Target, an SMI1/KNR4 family protein from bacteria: MYELVNEANLIISFDMDVELSGYGVFGVYVRQGYNTCSGYIDPSDWTGIENGYKELINLYQTCKGQATFCYCLTGGGNKVVFSLDYKGSLKIEVNIVDFNYRGEMTVEGLDQTYLPKFINFFKEFLERKPIDKYNEI

Starting minibinder: PSEKEQLLSDAEYYLDKVQEYADRADRKTLYKVYTGALRGAYEANNGNYELARKYIGKARKYLAEVES

Predicted structure:
Amino acid sequence: MYELVNEANLIISFDMDVELSGYGVFGVYVRQGYNTCSGYIDPSDWTGIENGYKELINLYQTCKGQATFCYCLTGGGNKVVFSLDYKGSLKIEVNIVDFNYRGEMTVEGLDQTYLPKFINFFKEFLERKPIDKYNEI
Amino acid sequence: PSEKEQLLSDAEYYLDKVQEYADRADRKTLYKVYTGALRGAYEANNGNYELARKYIGKARKYLAEVES
């Protein structure tokens, strides 16, 4: 679990627990005040993470639009969405719908200076997959 | 039964097990079972039996972890 934001009333932690193939989970935990939202997103054998990462880079470079990390193939609604408004305010939306769990949370009032930490998290994992070729058996 | 029918039956078995453990097992590991079953059924319905077998195998692997 990687702690990406740790402030008095806001904790955001991500986890990447995947096999070399990308099978596994992208874990999300958000605590905002006394409320928590946590769950897992299917990384789609890295494809979901790669697509979300590209969108996140574009979001950071253009300061507009959004980046979505989701798995839509099986009809699940689990996602994390990053968006910037015209003032540079960062919003992070988490939606989790699992077999017996449903949660949602919106974090508002951050700014684009938070984005490099999130970008680096995904970049680090995406860069590791070519290095560990002997674990892909 | 045909390979498609067997794969879909296996997927349903693992989805039933996910519900059986839903309130008393590690949620992360159980989500890996769930994903394997759903992807397995999806690929079987699309005729991609090699890929469906792979994902059913993932469901089996992670259910064994749930039950250990």
């Amino acid at each position: 679990m990687y702690e990406l934001v740790n402030e008095a009333n806001l904790i955001i932690s991500f986890d990447m627990d995947v096999e070399l193939s990308g099978y596994g989970v992208f874990g999300v935990y958000v605590r905002q005040g006394y409320n928590t939202c946590s769950g897992y997103i299917d990384p789609s054998d890295w494809t979901g993470i790669e697509n979300g990462y590209k969108e996140l880079i574009n979001l950071y470079q253009t300061c507009k639009g959004q980046a979505t990390f989701c798995y839509c193939l099986t009809g699940g609604g689990n996602k994390v969405v990053f968006s910037l408004d015209y003032k540079g305010s960062l919003k992070i939306e988490v939606n989790i719908v699992d077999f017996n769990y449903r949660g949602e949370m919106t974090v508002e009032g951050l700014d684009q200076t938070y984005l490099p930490k999130f970008i680096n998290f995904f970049k680090e994992f995406l860069e590791r997959k070519p290095i560990d070729k002997y674990n892909e058996i | 039964p045909s390979e498609k029918e067997q794969l879909l039956s296996d997927a349903e078995y693992y989805l039933d097990k996910v519900q059986e453990y839903a309130d008393r097992a590690d949620r992360k590991t159980l989500y890996k079972v769930y994903t394997g079953a759903l992807r397995g059924a999806y690929e079987a319905n699309n005729g991609n039996y090699e890929l469906a077998r792979k994902y059913i195998g993932k469901a089996r692997k992670y259910l064994a972890e749930v039950e250990s």

All structures and outcomes described here come from computation, and none has been measured in an experiment.

## Variant 1: positions 22 and 36

The pair p.Ala22Thr + p.Gly36Gln ranks worse than the starting design, which remains the baseline. On helix 1, Thr22 still touches target Phe99 and Asn100 but loses alanine's backbone hydrogen bond to the latter. On helix 2, Gln36 hydrogen-bonds to target Tyr23, yet binder residues 32, 35 and 55 lose contacts with that tyrosine. A side chain in place of glycine may crowd it, though either edit could be responsible.

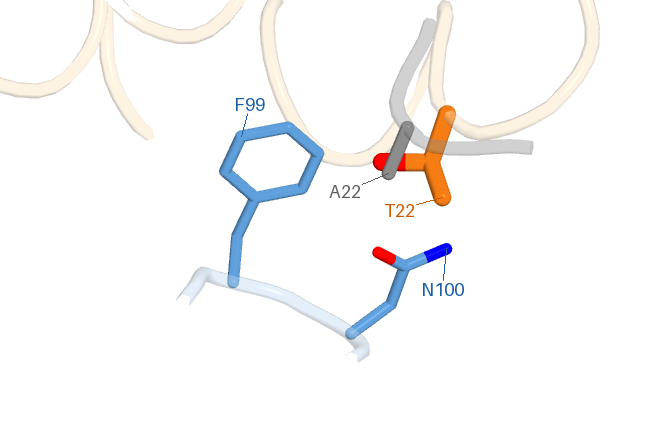
The p.Ala22Thr edit beside target Phe99 and Asn100, with the old side chain gray, the new one orange and target residues blue. Dashes in these pictures mark polar contacts in a single prediction; a bond that most other predictions lack is treated as absent in the text.

## Variant 2: position 34

The edit p.Tyr34Trp is predicted to strengthen binding and enters the baseline. Tyrosine at this helix 2 position lies against target Phe99, and tryptophan keeps that contact while also reaching target Asp98. Binder Tyr31 gains a hydrogen bond to the backbone of target Asp42. A more hydrophobic ring plausibly makes a better neighbor for the phenylalanine.

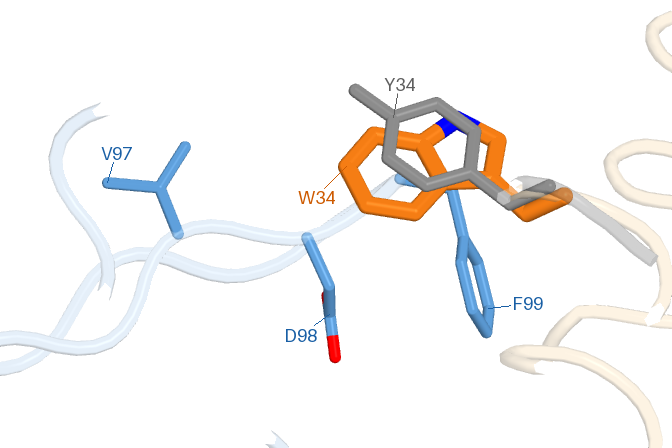
The p.Tyr34Trp edit with target Val97, Asp98 and Phe99.

## Variant 3: positions 35 and 39

Together, p.Thr35Ile + p.Arg39Lys are predicted to be advantageous, and both are carried forward. Ile35 keeps threonine's contact with target Tyr23 and extends to target Asp42. One turn along helix 2, Lys39 preserves arginine's salt bridges to target Asp42 and Asp45, while shifting from target Tyr23 and Leu73 toward Thr74. Added hydrophobic surface with the charge intact may explain the gain, but the two contributions cannot be separated.

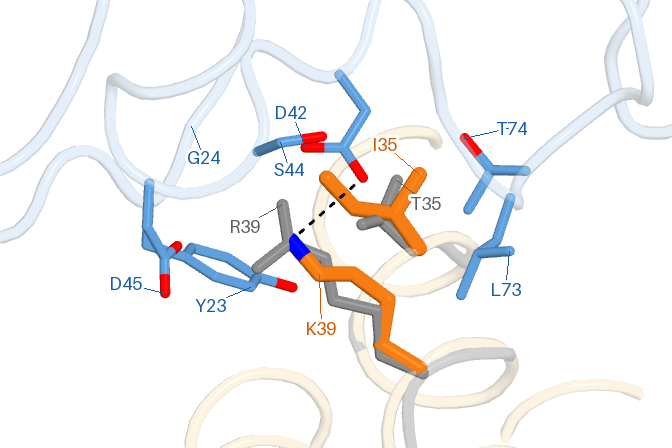
The p.Thr35Ile and p.Arg39Lys edits among target Tyr23, Asp42, Asp45, Leu73 and Thr74.

## Variant 4: position 55

The edit p.Tyr55His is predicted to impair binding and is dropped. From helix 3, Tyr55 rests on target Tyr23 and hydrogen-bonds to target Asp45. Histidine only grazes the first and loses the bond to the second, probably because it is too short to span both. Binder Lys39 also loses its salt bridge to that aspartate.

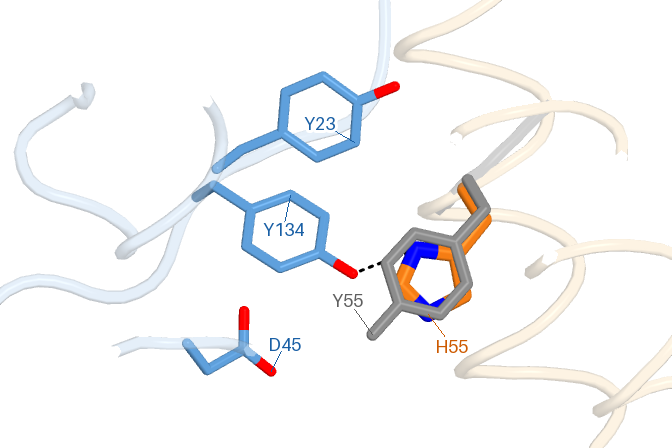
The p.Tyr55His edit with target Tyr23, Asp45 and Tyr134.

## Variant 5: position 34

With p.Trp34Phe, the design ranks about the same, and the baseline keeps tryptophan. Phenylalanine holds on to target Phe99 but no longer reaches target Asp98, so that extra contact seems dispensable. Both rings lack the original tyrosine's hydroxyl, which fits a preference for a hydrophobic aromatic here.

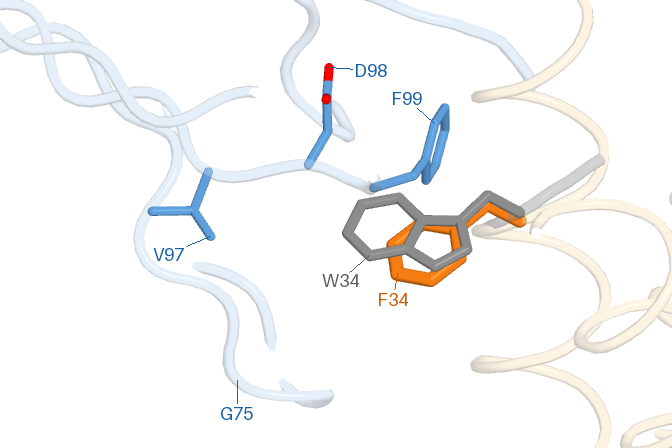
The p.Trp34Phe edit near target Val97, Asp98 and Phe99.

## Variant 6: position 32

The edit p.Lys32Trp is predicted to weaken binding and is not kept. Lys32, on helix 2, forms a salt bridge with target Asp17 and lies across target Gly24 and Val25. Tryptophan touches all three, plus target Glu19, but cannot pair with an acid by charge. Broader contact apparently does not make up for that, and binder Lys39 loses its bridge to target Asp45 as well.

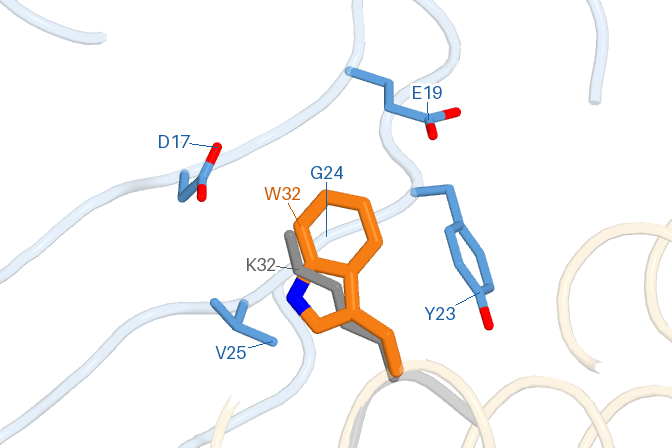
The p.Lys32Trp edit with target Asp17, Glu19, Tyr23, Gly24 and Val25.

## Variant 7: positions 31 and 43

Combining p.Tyr31Ile + p.Glu43Tyr is predicted to improve binding, giving a new baseline. Both sit on helix 2. Ile31 fits against the same target residues as tyrosine (Val25, Tyr40, Asp98 and Phe99), without its hydrogen bond to the Tyr40 backbone. Tyr43 brushes target Leu73, where glutamate had no lasting contact. The contacts do not explain the gain, although removing a negative charge near an acidic target could contribute.

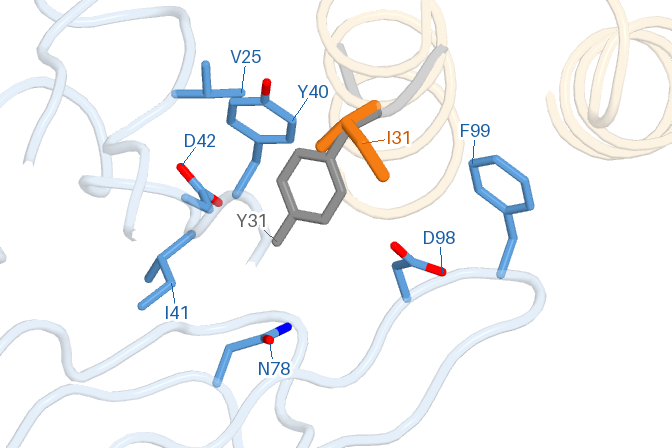
The p.Tyr31Ile edit surrounded by target Val25, Tyr40, Asp42, Asp98 and Phe99.

## Variant 8: positions 16 and 65

The pair p.Asp16Asn + p.Glu65Lys is predicted to be harmless, without advancing the baseline. Neither position, on helices 1 and 3 respectively, engages the target before or after. Making the binder more positive away from the interface seems to achieve little.

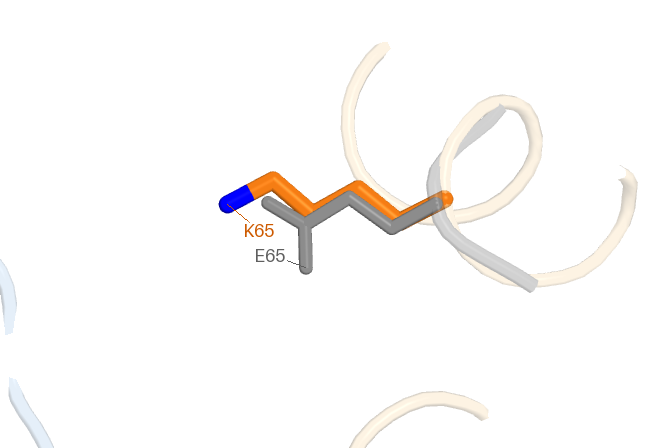
The p.Glu65Lys edit, with no target residue near enough to draw.

## Variant 9: positions 18 and 28

The variant p.Val18Trp + p.Lys28Arg ranks far worse and is discarded. On helix 2, Arg28 reproduces lysine's salt bridges to target Asp15 and Asp17. On helix 1, Trp18 meets target Phe99 as valine does, but binder Leu30 and Trp34 both lose hold of that ring. The bulky tryptophan may disrupt the cluster around it, although neither edit is tried alone.

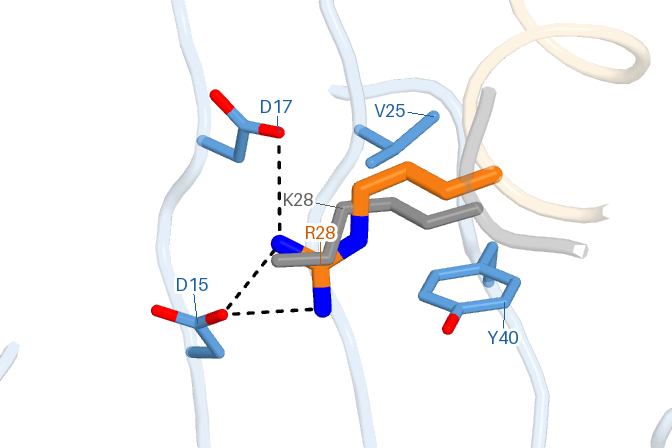
The p.Lys28Arg edit with target Asp15, Asp17, Val25 and Tyr40.

## Variant 10: positions 18 and 30

The edits p.Val18Ala + p.Leu30Phe are predicted to be severely damaging, so the baseline stands. Val18 and Leu30 press on target Phe99 from helices 1 and 2. Alanine scarcely reaches it, and Phe30 makes no stable target contact. Shrinking one side chain while enlarging the other keeps the site hydrophobic but appears to spoil its shape.

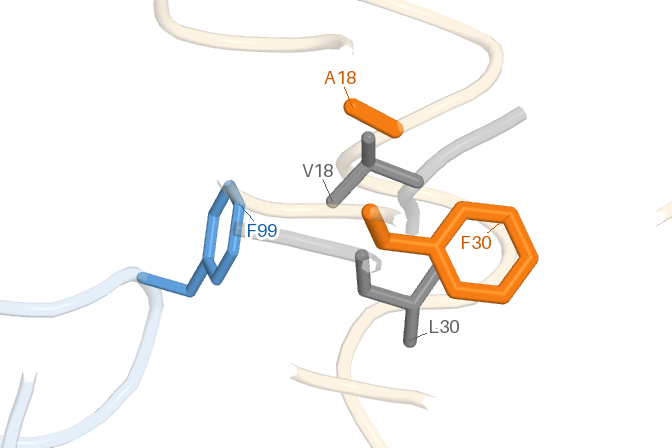
The p.Val18Ala and p.Leu30Phe edits around target Phe99.

## Variant 11: position 55

Applied to the current baseline, p.Tyr55His ranks worse and is set aside. This time histidine sits against target Tyr23, but it loses both tyrosine's contact and its hydrogen bond with target Asp45. The link to that aspartate is missing in both histidine variants, suggesting that the hydroxyl's reach matters.

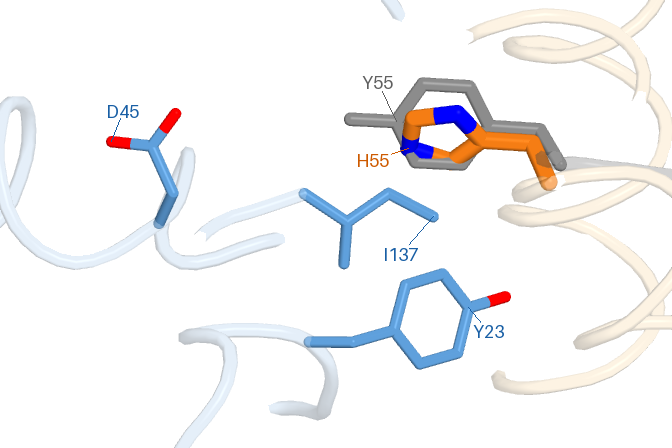
The p.Tyr55His edit with target Tyr23, Asp45 and Ile137.

## Variant 12: positions 19 and 45

The pair p.Gln19Arg + p.Asn45Glu is predicted to be tolerated, leaving the baseline as it is. On helix 1, arginine gives up glutamine's hydrogen bond to the backbone of target Phe99. Binder position 45, on helix 2, stays out of contact. That hydrogen bond seems to contribute little.

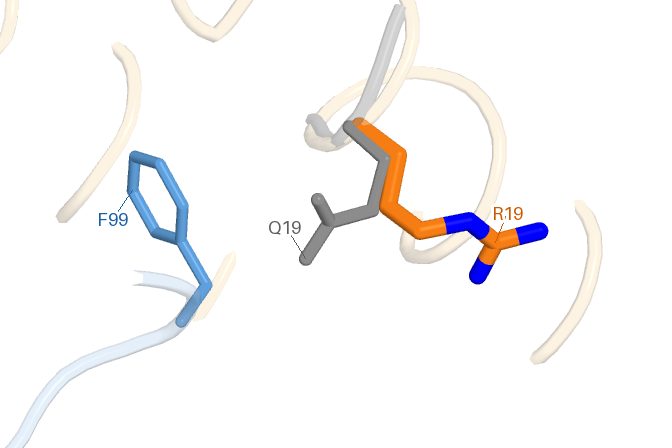
The p.Gln19Arg edit near target Phe99.

## Variant 13: positions 42 and 54

Ranking is essentially unchanged by p.Tyr42Ile + p.Lys54Glu, and neither edit is retained. On helix 2, Ile42 settles against target Leu73, which tyrosine only skims. On helix 3, Glu54 forfeits lysine's salt bridge to target Asp45. Either both changes are minor or they offset each other.

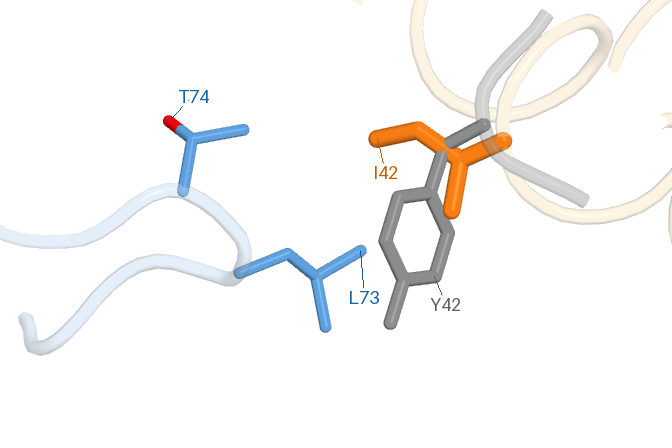
The p.Tyr42Ile edit beside target Leu73 and Thr74.

## Variant 14: positions 23 and 39

The combination p.Asp23Glu + p.Lys39Gln is predicted to weaken binding greatly and is rejected. In a binder loop, Glu23 loses only a faint contact with target Asn100. Gln39 replaces the salt bridges to target Asp42 and Asp45 with a hydrogen bond to Asp42. The missing charge is the likelier cause, since a neutral amide cannot balance neighboring carboxylates.

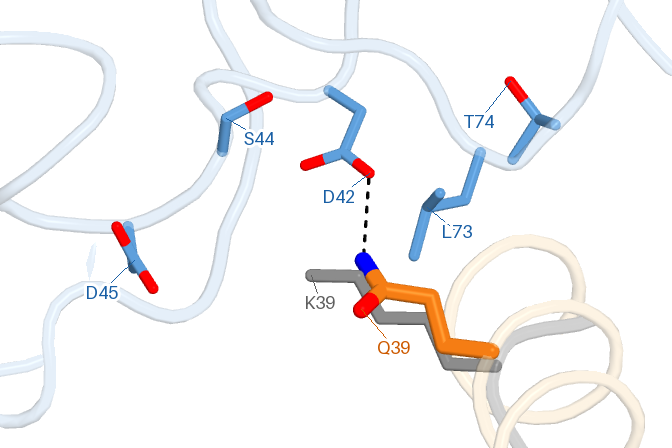
The p.Lys39Gln edit with target Asp42, Ser44, Asp45, Leu73 and Thr74.

## Variant 15: positions 36 and 39

The pair p.Gly36Asp + p.Lys39Glu is predicted to be very harmful and goes no further. Glu39 hydrogen-bonds to target Ser44, but loses lysine's salt bridges and brings a like charge close to target Asp42. Asp36 loses glycine's backbone hydrogen bond to target Tyr23, as does binder Lys32. Repulsion and crowding may both contribute.

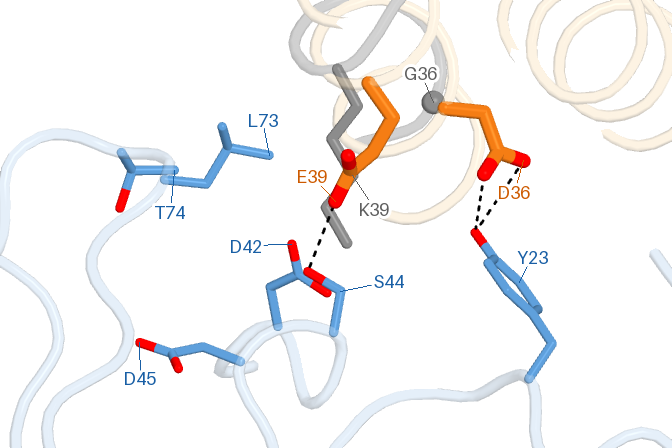
The p.Gly36Asp and p.Lys39Glu edits near target Tyr23, Asp42, Ser44 and Asp45.

## Variant 16: position 30

On its own, p.Leu30Gln ranks far worse, and leucine stays. Glutamine hardly meets target Phe99, and binder Ala22 also loses contact with that ring. A polar amide is presumably a poor substitute for leucine's hydrocarbon surface. As a single edit, this is the clearest evidence that position 30 matters.

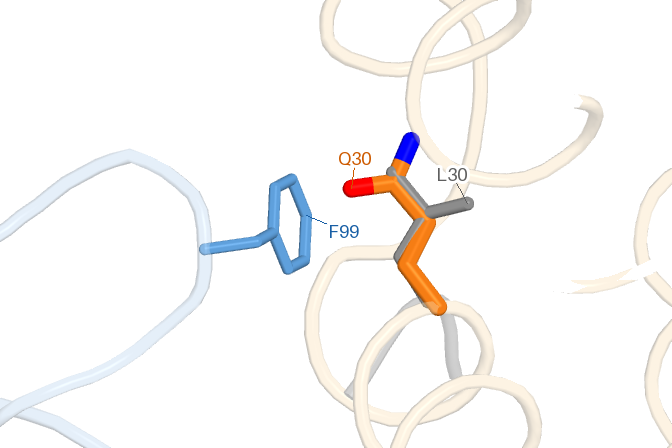
The p.Leu30Gln edit next to target Phe99.

## Variant 17: positions 28 and 54

Together, p.Lys28Leu + p.Lys54Leu are predicted to impair binding and are not adopted. Leu28 still lies on target Val25 and Tyr40 but cannot form salt bridges with target Asp15 and Asp17. Leu54 loses the bridge to target Asp45. Because variant 13 tolerates the loss of Lys54, position 28 is the more probable cause.

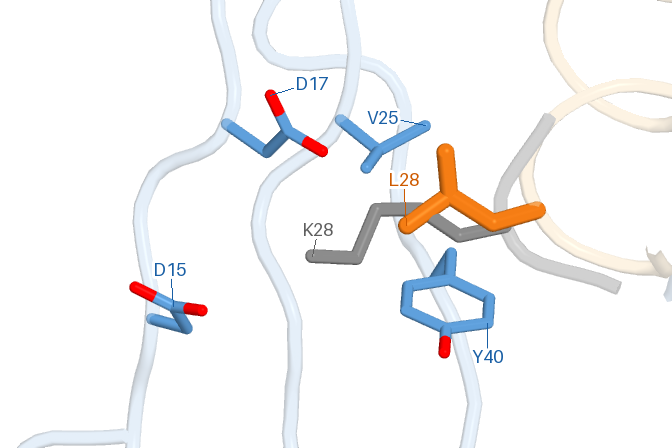
The p.Lys28Leu edit with target Asp15, Asp17, Val25 and Tyr40.

## Variant 18: position 50

The edit p.Glu50Lys is predicted to be neutral, so the baseline holds. Neither side chain at this helix 3 position has a persistent target contact, and the new positive charge finds no partner.

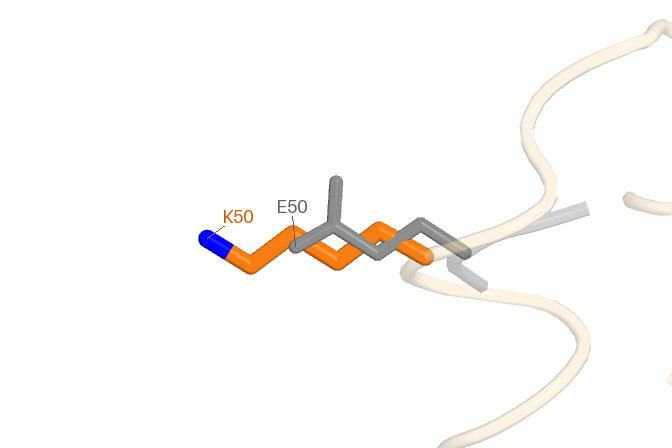
The p.Glu50Lys edit, too far from the target for any of its residues to appear.

## Variant 19: positions 30 and 62

The variant p.Leu30Met + p.Tyr62Asn ranks worse and is not carried forward. Methionine maintains leucine's contact with target Phe99. On helix 3, Asn62 hydrogen-bonds to target Tyr23, but gives up tyrosine's packing against that ring and its hydrogen bond to target Glu19. Binder Gly36 also loses its bond to target Tyr23. The contacts implicate position 62, without excluding a cost from methionine.

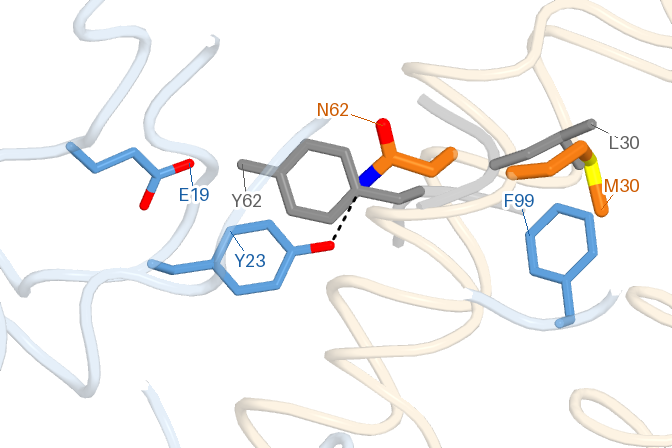
The p.Leu30Met and p.Tyr62Asn edits with target Glu19, Tyr23 and Phe99.

## The resulting design

The best design is variant 7, carrying p.Tyr31Ile + p.Tyr34Trp + p.Thr35Ile + p.Arg39Lys + p.Glu43Tyr, all on helix 2. It ranks far better than the start, and its interface is predicted with confidence.

Final sequence: PSEKEQLLSDAEYYLDKVQEYADRADRKTLIKVWIGALKGAYYANNGNYELARKYIGKARKYLAEVES

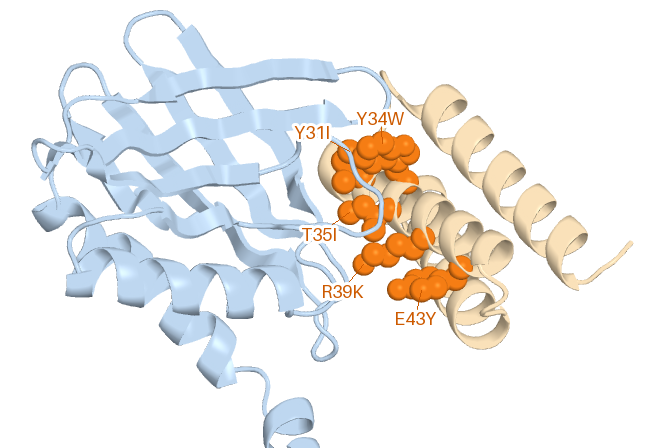
The whole final complex, with the target pale blue, the binder pale orange and side chains that differ from the start as orange spheres.

## What the predictions favor

Around target Phe99, the predictions favor a closely fitted hydrophobic cluster: binder Val18, Ala22, Leu30 and Ile31, with tryptophan or phenylalanine at 34. Avoid a polar residue at 30, and be wary of large size changes at 18 or 30.

Around target Tyr23, they favor glycine at binder position 36, isoleucine at 35, and tyrosines at 55 and 62, whose hydroxyls can reach target Asp45 and Glu19. Variants that add a side chain at 36 or shorten either tyrosine rank worse.

Facing the target's acids, they favor positive charge: binder Lys28 for Asp15 and Asp17, Lys32 for Asp17, and Lys39 for Asp42 and Asp45. Avoid neutral replacements at these positions, or an acid at 39. Of the three, only position 32 is tested alone. Positive charge added away from the interface brings no predicted benefit.